Design review of an antibody Fv against a Sporichthya antibiotic biosynthesis monooxygenase

The starting design is an antibody Fv whose heavy and light chains both rest on a patch of helices, loops and a short stretch of strand in its target, an antibiotic biosynthesis monooxygenase from Sporichthya. All structures and effects described here come from computer prediction, and none has been confirmed by experiment.

Target sequence: MAVTEKAELQVAEDKADEFEDVLTKAADLVLVPGGCRSLQVGRGIERPNVFLLTVSWDSVEHHNTWRETPAFAEFVGLIKEYLTGPTGMEHFGPLLDR

Starting design: VH: QVQLQQPGTDLVKPGASVKLSCKASGYIENIRLIHWVKQRPGQGLEWIGNIIPSLDRINQNEKFKNKATLTVDKSSSTAYMHLSSLTSEDSAVYYCAIQRLREVYWGQGTTLTVSS VL: DIVMTQSQKFMSTSVGDRVSVTCKASQNVYYALAWYQQKPGQSPKALIYSATSRYSGVPDRFTGSGSGTDFTLTISDVQSEDLTEYFCEQLFTPPFTFGGGTKLEIK

A model of the two together, with the target as the first chain:
């Protein structure tokens, strides 16, 4: 069953422009193991120091494979020093796709 | 659809070097991961390494660390592999492949023959 | 290095049959497994990614299954053009490694 992963990434306000560059470059690491249906990165309009990572996977198991890879460890290593709080990561199943 | 163009053949002498190219056609901003793979006649496939251009990251099989140097020219959408100190063991077909979310495109391969 | 083993180098089958090609990893690669088809004189063609998912344009008769260390590519209703070579690749951790290949031949 396909799943959508959402993660909110909050950083310090004075680091937000730097983090935008870091996050958009690091996102390509998601491609390494496969199983990614879509990848979107957004920056908050109302809260410009908050970023949204939305990733669709073919299944929870495909997402879990990604988390076990060295590529995931590298992704975390590139971003974690910027984070000011927990990521708010959640997974959603599909209900309606128009 | 992205297409990859590789020169079809190259004939070189032992001890020389060669620079193999892999040019992506279509939308150049879509080079996400670039892999290089070696296939000797009648043998299996060996992963040489890859490039993640957004990170300027090169991951390389330790077996090829002193044989192959991988680069990419983003402006021309062309990946390169430089092979040095050529021997008969380097005679093979060399493929490039680019990877995107749910797509992998393989080049046609370059057949490299190191003269005997 | 993770060793990928395709225990059968050759398999005999007939047009219209169902055949399964197997691949075993020397350690857990979870779902990070791809299947490729290669015809003589041609570059590999990607069939399956993430162990179970078909690439766009790949016929429904190709089905990937398995996870962890044991993987299978099943071809239902074998066509004459399917009588060629198949290999797996793990994409879990570098160096990425390929199986030795399985050639399907006419019975």
């Amino acid at each position: 069953m396909a799943v959508t992963e959402k993660a909110e990434l909050q950083v310090a306000e004075d680091k937000a422009d730097e983090f935008e560059d870091v996050l958009t470059k690091a996102a390509d690491l998601v491609l390494v193991p496969g199983g990614c249906r879509s990848l979107q990165v957004g920056r908050g309009i109302e809260r410009p120091n908050v970023f949204l990572l939305t990733v669709s996977w073919d299944s929870v198991e495909h997402h879990n494979t990604w988390r076990e890879t060295p590529a995931f460890a590298e992704f975390v290593g590139l971003i974690k020093e910027y984070l000011t709080g927990p990521t708010g990561m959640e997974h959603f199943g599909p209900l309606l796709d128009r | 659809q992205v297409q990859l163009q590789q020169p079809g053949t190259d004939l070189v002498k032992p001890g020389a070097s060669v620079k193999l190219s892999c040019k992506a056609s279509g939308y150049i901003e879509n080079i996400r991961l670039i892999h290089w793979v070696k296939q000797r006649p009648g043998q299996g496939l060996e992963w040489i390494g890859n490039i993640i251009p957004s990170l300027d990251r090169i991951n390389q099989n330790e077996k090829f660390k002193n044989k192959a140097t991988l680069t990419v020219d983003k402006s021309s959408s062309t990946a390169y592999m430089h092979l040095s100190s050529l021997t008969s063991e380097d005679s093979a077909v060399y493929y490039c492949a680019i990877q995107r979310l749910r797509e992998v495109y393989w080049g046609q391969g370059t057949t490299l023959t190191v003269s005997s | 290095d993770i060793v990928m083993t395709q225990s059968q180098k050759f398999m005999s089958t007939s047009v219209g049959d169902r055949v399964s090609v197997t691949c075993k990893a020397s350690q857990n690669v979870y779902y990070a497994l791809a299947w490729y088809q290669q015809k003589p004189g041609q570059s590999p063609k990607a069939l399956i990614y993430s162990a179970t998912s078909r690439y766009s344009g790949v016929p429904d008769r190709f089905t990937g299954s398995g996870s962890g260390t044991d993987f299978t590519l099943t071809i239902s209703d074998v066509q004459s053009e399917d009588l060629t070579e198949y290999f797996c690749e793990q994409l879990f951790t570098p160096p990425f490694t390929f199986g030795g290949g399985t050639k399907l031949e006419i019975k």

Binder residues carry H: for the heavy chain or L: for the light chain, and residues without a prefix are the target's. Numbering is sequential along each chain.

The heavy chain covers the helix from Lys25 to Val32. H:Leu33 lies against Leu31 and Val32, and H:Leu55 against Lys25, Ala26 and Leu29, while Asp28 takes a salt bridge from H:Arg32 and a hydrogen bond from H:Ser54. H:Arg57 pairs with Glu74, H:Leu101 reaches the strand at Ser38, and H:Arg102 sits close to the like charge of Arg37. On the light chain, L:Tyr49 and L:Ser53 hydrogen bond to Asp58, and the rings of L:Tyr30, L:Tyr31 and L:Phe92 line the stretch from Glu61 to Thr69.

The first candidate, L:S53R/L:F92R, greatly underperforms the starting design in silico. It replaces the serine bonded to Asp58 and the ring lying on Glu68 and Thr69. Arginines might seem suited to these acidic neighbours, but the Fv can no longer be placed reliably, so their contacts are unknown.

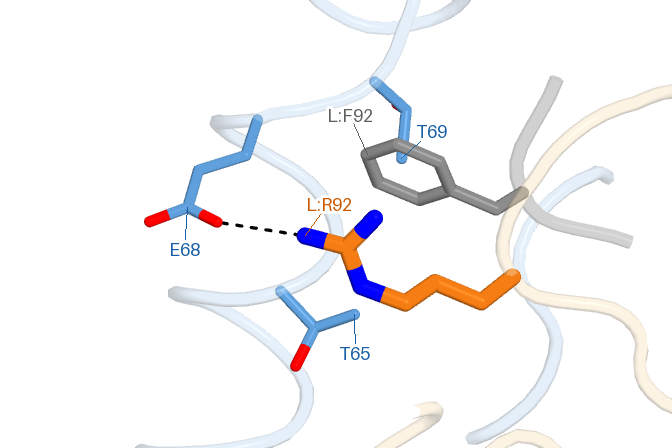
L:F92R beside Thr65, Glu68 and Thr69, with the old side chain in gray, the new one in orange and target residues in blue. These views use one predicted model apiece and draw its polar contacts as dashes; the text counts only contacts that most of the models share.

With H:L101I/L:L91M, computed binding goes up. H:Ile101 keeps the leucine's contacts with Leu31, Cys36 and Ser38 and adds Arg37 and Leu39. L:Leu91 only grazes Val32 and Pro33, whereas the flexible methionine settles against Pro33. Closer nonpolar packing probably explains the gain, though either mutation could be responsible. Both are carried forward in the new running best.

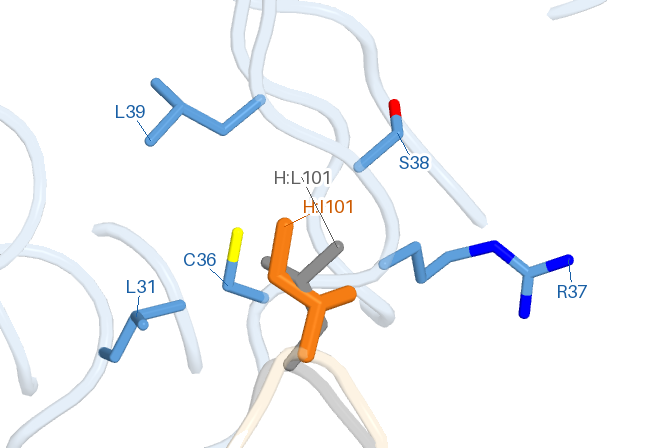
H:L101I with Leu31, Cys36, Arg37, Ser38 and Leu39.

H:L33Y/H:R102L is predicted to be very damaging. The tyrosine stays on Leu31 and Val32 and adds a hydrogen bond to the Asp28 backbone, and the leucine touches Arg37 without a like charge. Elsewhere, however, H:Gln99 loses its hydrogen bond to the Leu31 backbone, H:Ser54 its packing on Lys25, and H:Ile101 its contact with Leu39. The larger ring may keep the heavy chain from seating fully.

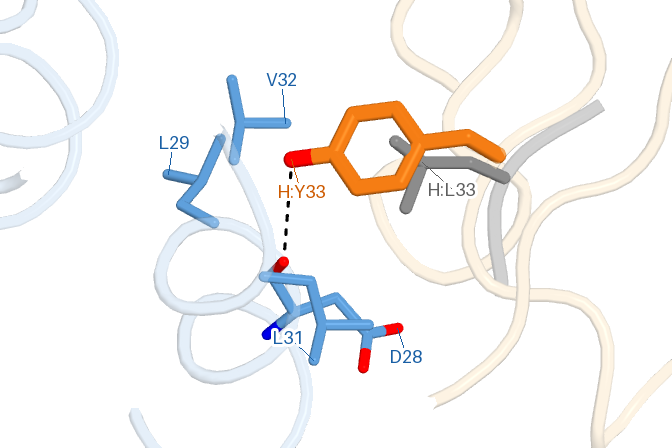
H:L33Y with Asp28, Leu29, Leu31 and Val32.

For L:Y31W/L:S53V, the modelled interaction gets weaker. Tryptophan merely repeats the tyrosine's packing on Glu61 and His62 and its backbone hydrogen bond to Thr65. Valine touches Asp58 but has no hydroxyl to offer the carboxylate, a plausible source of the loss.

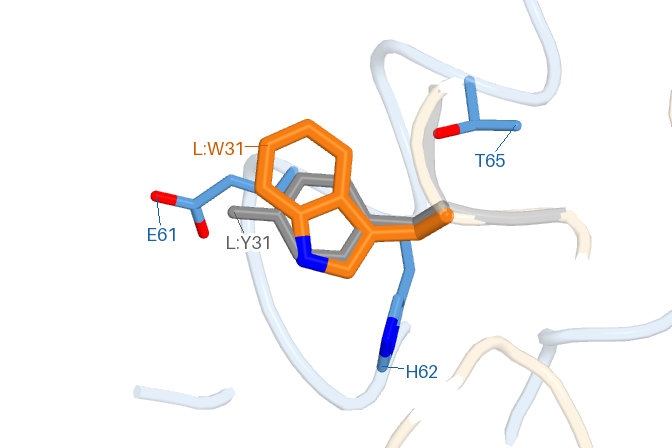
L:Y31W with Glu61, His62 and Thr65.

Computed binding goes down sharply with H:R102D/L:F92Q. Aspartate could in principle turn repulsion from Arg37 into attraction, while glutamine removes the ring from Glu68 and Thr69. No dependable bound structure emerges to show what either does.

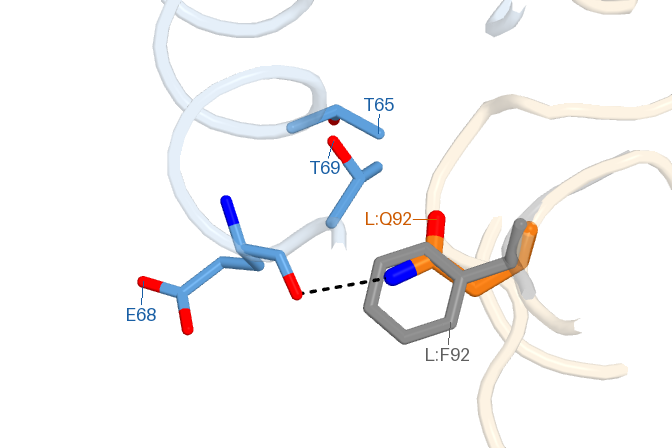
L:F92Q with Thr65, Glu68 and Thr69.

L:S53R/L:F92Q is predicted to be very harmful. It alters the same contacts with Asp58, Glu68 and Thr69 as the first candidate, and again the placement is uncertain. Since neutral glutamine also fares badly, added charge at light position 92 is unlikely to be the whole explanation.

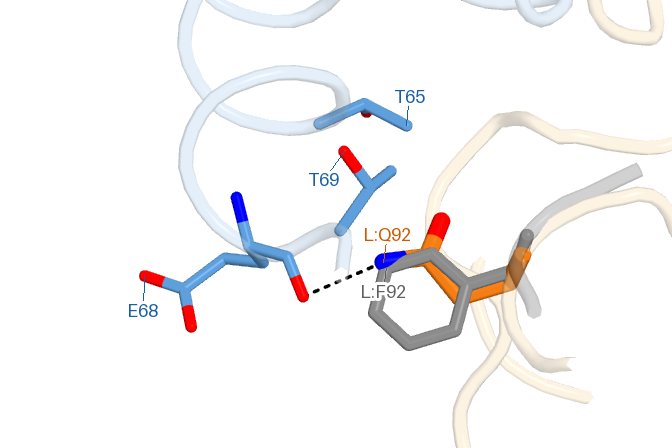
L:F92Q in this candidate, alongside Thr65, Glu68 and Thr69.

H:S54K/H:L55W underperforms the running best in silico. Lysine trades the serine's hydrogen bonds to Asp28 and the Lys25 backbone for a salt bridge with Asp28. Tryptophan leaves Ala26 and also bonds to Asp28, and H:Ile52 now meets Leu29. Meanwhile H:Arg32 loses its salt bridge and packing, bonding instead to the backbone of Asp28 and Val30. The new side chains appear to compete for an aspartate that is already well paired.

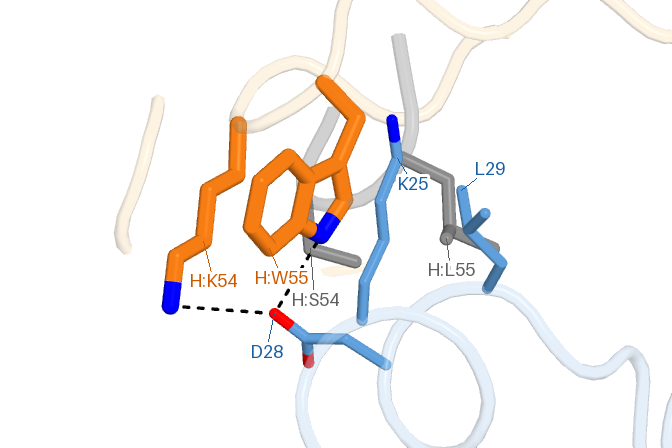
H:S54K/H:L55W with Lys25, Asp28 and Leu29, the old binder overlaid on the new pose.

The modelled interaction gets much weaker with H:L33S/L:V29P, and the complex is too uncertain to read. Serine removes the nonpolar cover on Leu31 and Val32. L:Val29 hardly reaches Thr65, but proline there could reshape the loop carrying L:Tyr30 and L:Tyr31, so either mutation may be at fault.

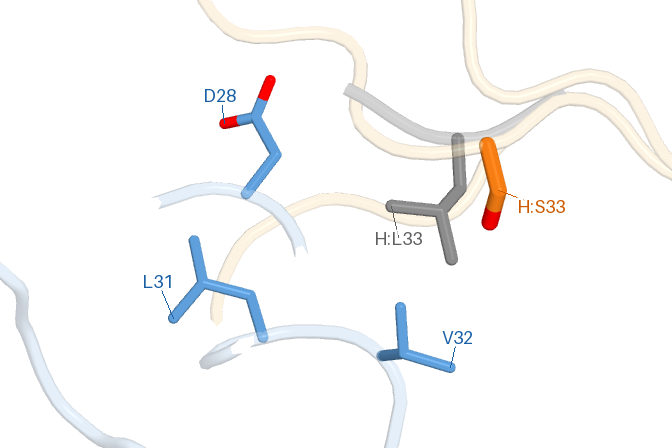
H:L33S with Asp28, Leu31 and Val32.

H:I101L/L:Y30D is predicted to be harmful. Returning to leucine gives up Arg37 and Leu39. Aspartate keeps the tyrosine's contact with Thr65 but loses Glu68, whose charge may repel it, and a new contact between L:Phe92 and Thr65 does not compensate. This fits a preference for H:Ile101 without isolating it.

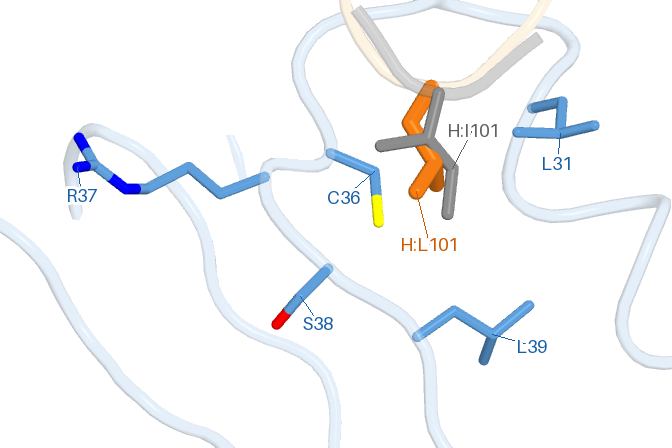
H:I101L with Leu31, Cys36, Arg37, Ser38 and Leu39.

With H:R32N/H:L55V, computed binding goes down steeply. Asparagine still lies on Asp28 and Leu31, but offers a neutral hydrogen bond in place of the salt bridge. The shorter valine keeps Lys25 and loses Ala26 and Leu29. Although H:Arg57 gains packing on Glu74, both mutations probably loosen the fit on the Asp28 helix.

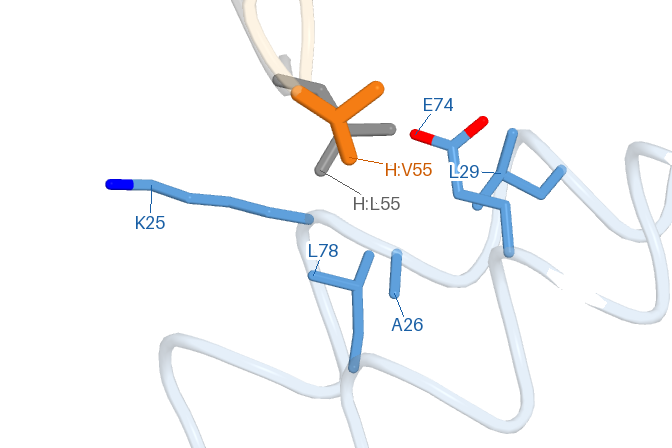
H:L55V with Lys25, Ala26, Leu29, Glu74 and Leu78.

H:S54T/L:S53R is predicted to be strongly damaging. Threonine preserves the serine's interactions with Lys25 and Asp28, and arginine replaces the hydrogen bond to Asp58 with packing and a salt bridge. These contacts do not explain the result.

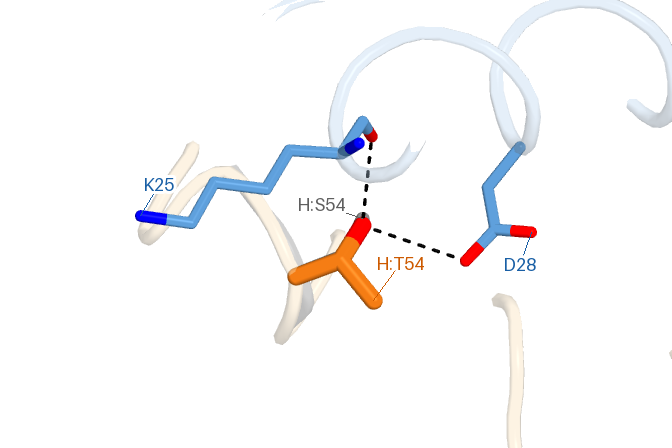
H:S54T with Lys25 and Asp28.

The modelled interaction gets weaker with H:R32S/H:L33F. Serine hydrogen bonds to Asp28 without the salt bridge, phenylalanine keeps only Val32, and neither touches Leu31. H:Gln99 also loses its bond to the Leu31 backbone, and L:Phe96 comes off Val32. These losses seem to outweigh a new bond from L:Ser50 to the Gly34 backbone.

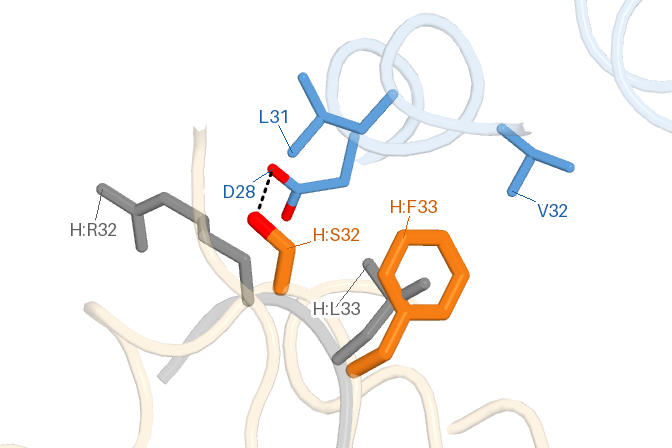
H:R32S/H:L33F with Asp28, Leu31 and Val32.

H:L33F/H:L55F underperforms by a wide margin in silico, with no trustworthy arrangement of the complex. Both leucines lie on the same helix, between them covering Ala26, Leu29, Leu31 and Val32, and rigid rings may fit that surface less well.

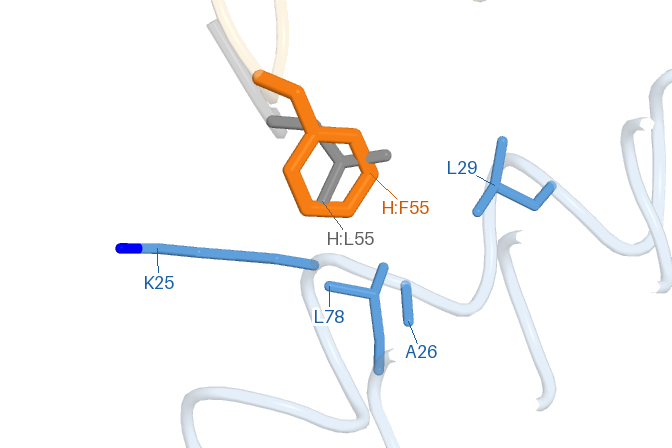
H:L55F with Lys25, Ala26, Leu29 and Leu78.

Computed binding goes down for H:R102L/L:S53I. Leucine stays against Arg37 without the like charge, while isoleucine lies on Asp58 and His62 and forfeits the serine's hydrogen bond. Any relief of repulsion is apparently too small to offset a nonpolar group against the carboxylate.

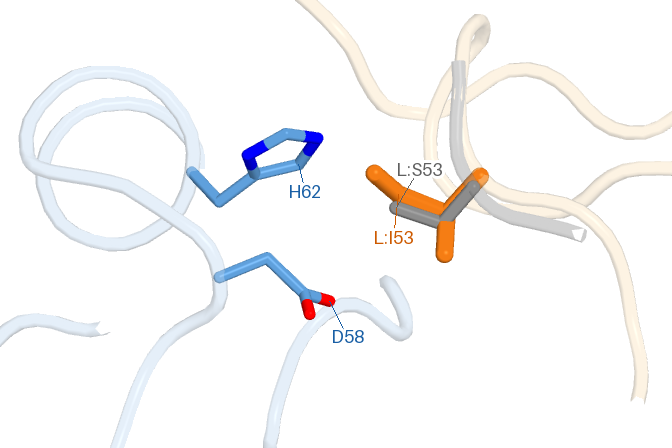
L:S53I with Asp58 and His62.

H:R102M/L:F92N is predicted to be highly harmful. Methionine removes the charge beside Arg37, and asparagine takes away the broad surface covering Glu68 and Thr69. The Fv's position is unresolved, so the cause remains open.

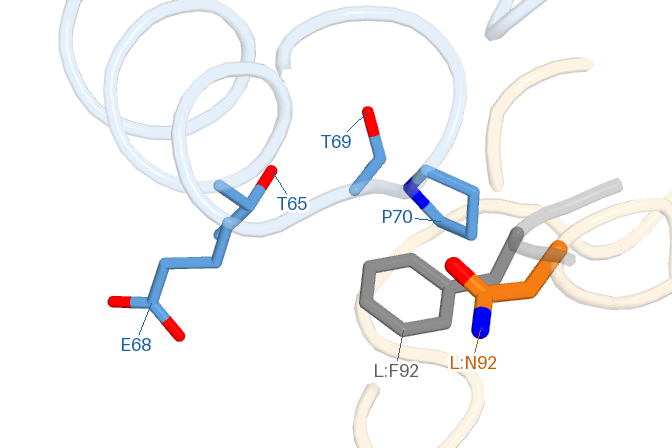
L:F92N with Thr65, Glu68, Thr69 and Pro70.

For H:L33F/L:F92W, the modelled interaction gets far weaker. The side chains facing Leu31 and Val32 and facing Glu68 and Thr69 both grow, and no reliable contacts can be assigned. Keeping a ring at light position 92 is not enough here, though H:L33F could account for much of the loss.

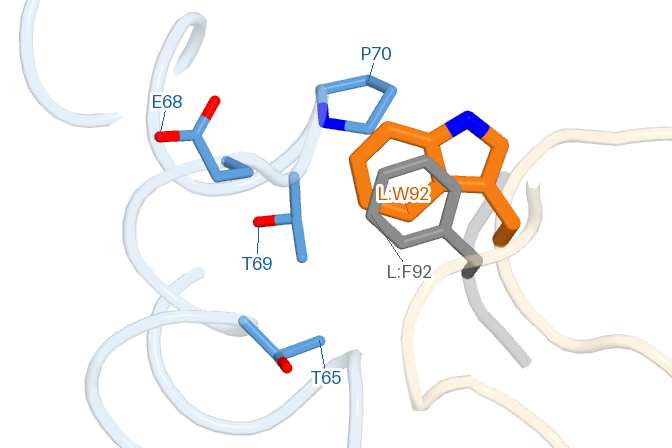
L:F92W with Thr65, Glu68, Thr69 and Pro70.

H:R57K/L:T52N outperforms the running best in silico. Lysine retains the salt bridge with Glu74 and also packs against it. L:Thr52 scarcely reaches His62, whereas the asparagine forms a hydrogen bond with it. Each mutation adds a contact while preserving those around it, which probably explains the joint gain, and both are kept.

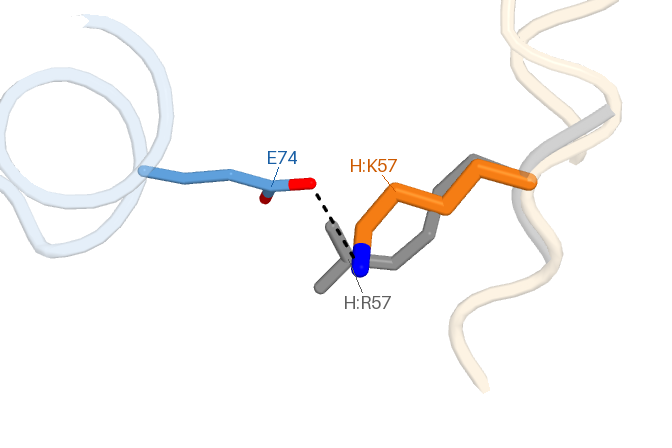
H:R57K with Glu74.

The best design overall is therefore H:R57K/H:L101I/L:T52N/L:L91M. It greatly outperforms the starting design in silico, and its interface is predicted with moderate confidence.

Final design: VH: QVQLQQPGTDLVKPGASVKLSCKASGYIENIRLIHWVKQRPGQGLEWIGNIIPSLDKINQNEKFKNKATLTVDKSSSTAYMHLSSLTSEDSAVYYCAIQRIREVYWGQGTTLTVSS VL: DIVMTQSQKFMSTSVGDRVSVTCKASQNVYYALAWYQQKPGQSPKALIYSANSRYSGVPDRFTGSGSGTDFTLTISDVQSEDLTEYFCEQMFTPPFTFGGGTKLEIK

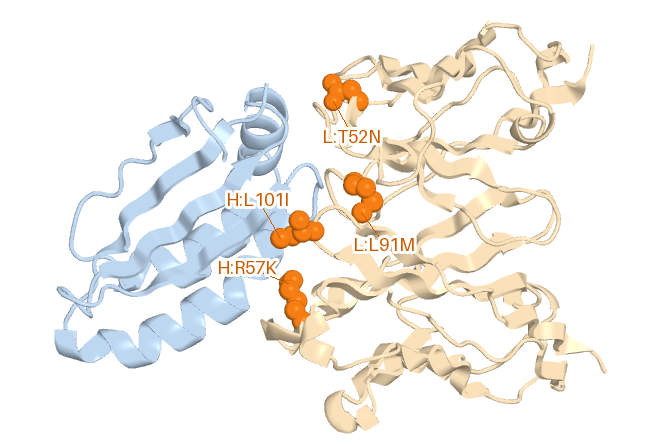
The whole final complex, with the target in pale blue, the binder in pale orange and side chains that differ from the start as orange spheres.

Because the mutations come in pairs, preferences at single positions are inferences. On the heavy chain, the predictions favor H:Arg32 and the small H:Ser54 around Asp28, leucines at 33 and 55 on the helix's nonpolar surface, and H:Gln99 bonded to the Leu31 backbone. They also favor isoleucine at 101 against the strand and lysine at 57 opposite Glu74. On the light chain, they favor hydrogen bonds from L:Tyr49 and L:Ser53 to Asp58 and from L:Asn52 to His62, methionine at 91 on Pro33, and the rings of L:Tyr30, L:Tyr31, L:Phe92 and L:Phe96.

The predictions argue against rings or shorter side chains at heavy positions 33 and 55, against nonpolar residues or arginine at light position 53, and against replacing L:Phe92. No candidate that replaces H:Arg102 improves, despite its closeness to Arg37. What they favor most is a modest change of shape or reach that adds a contact and leaves the existing ones in place.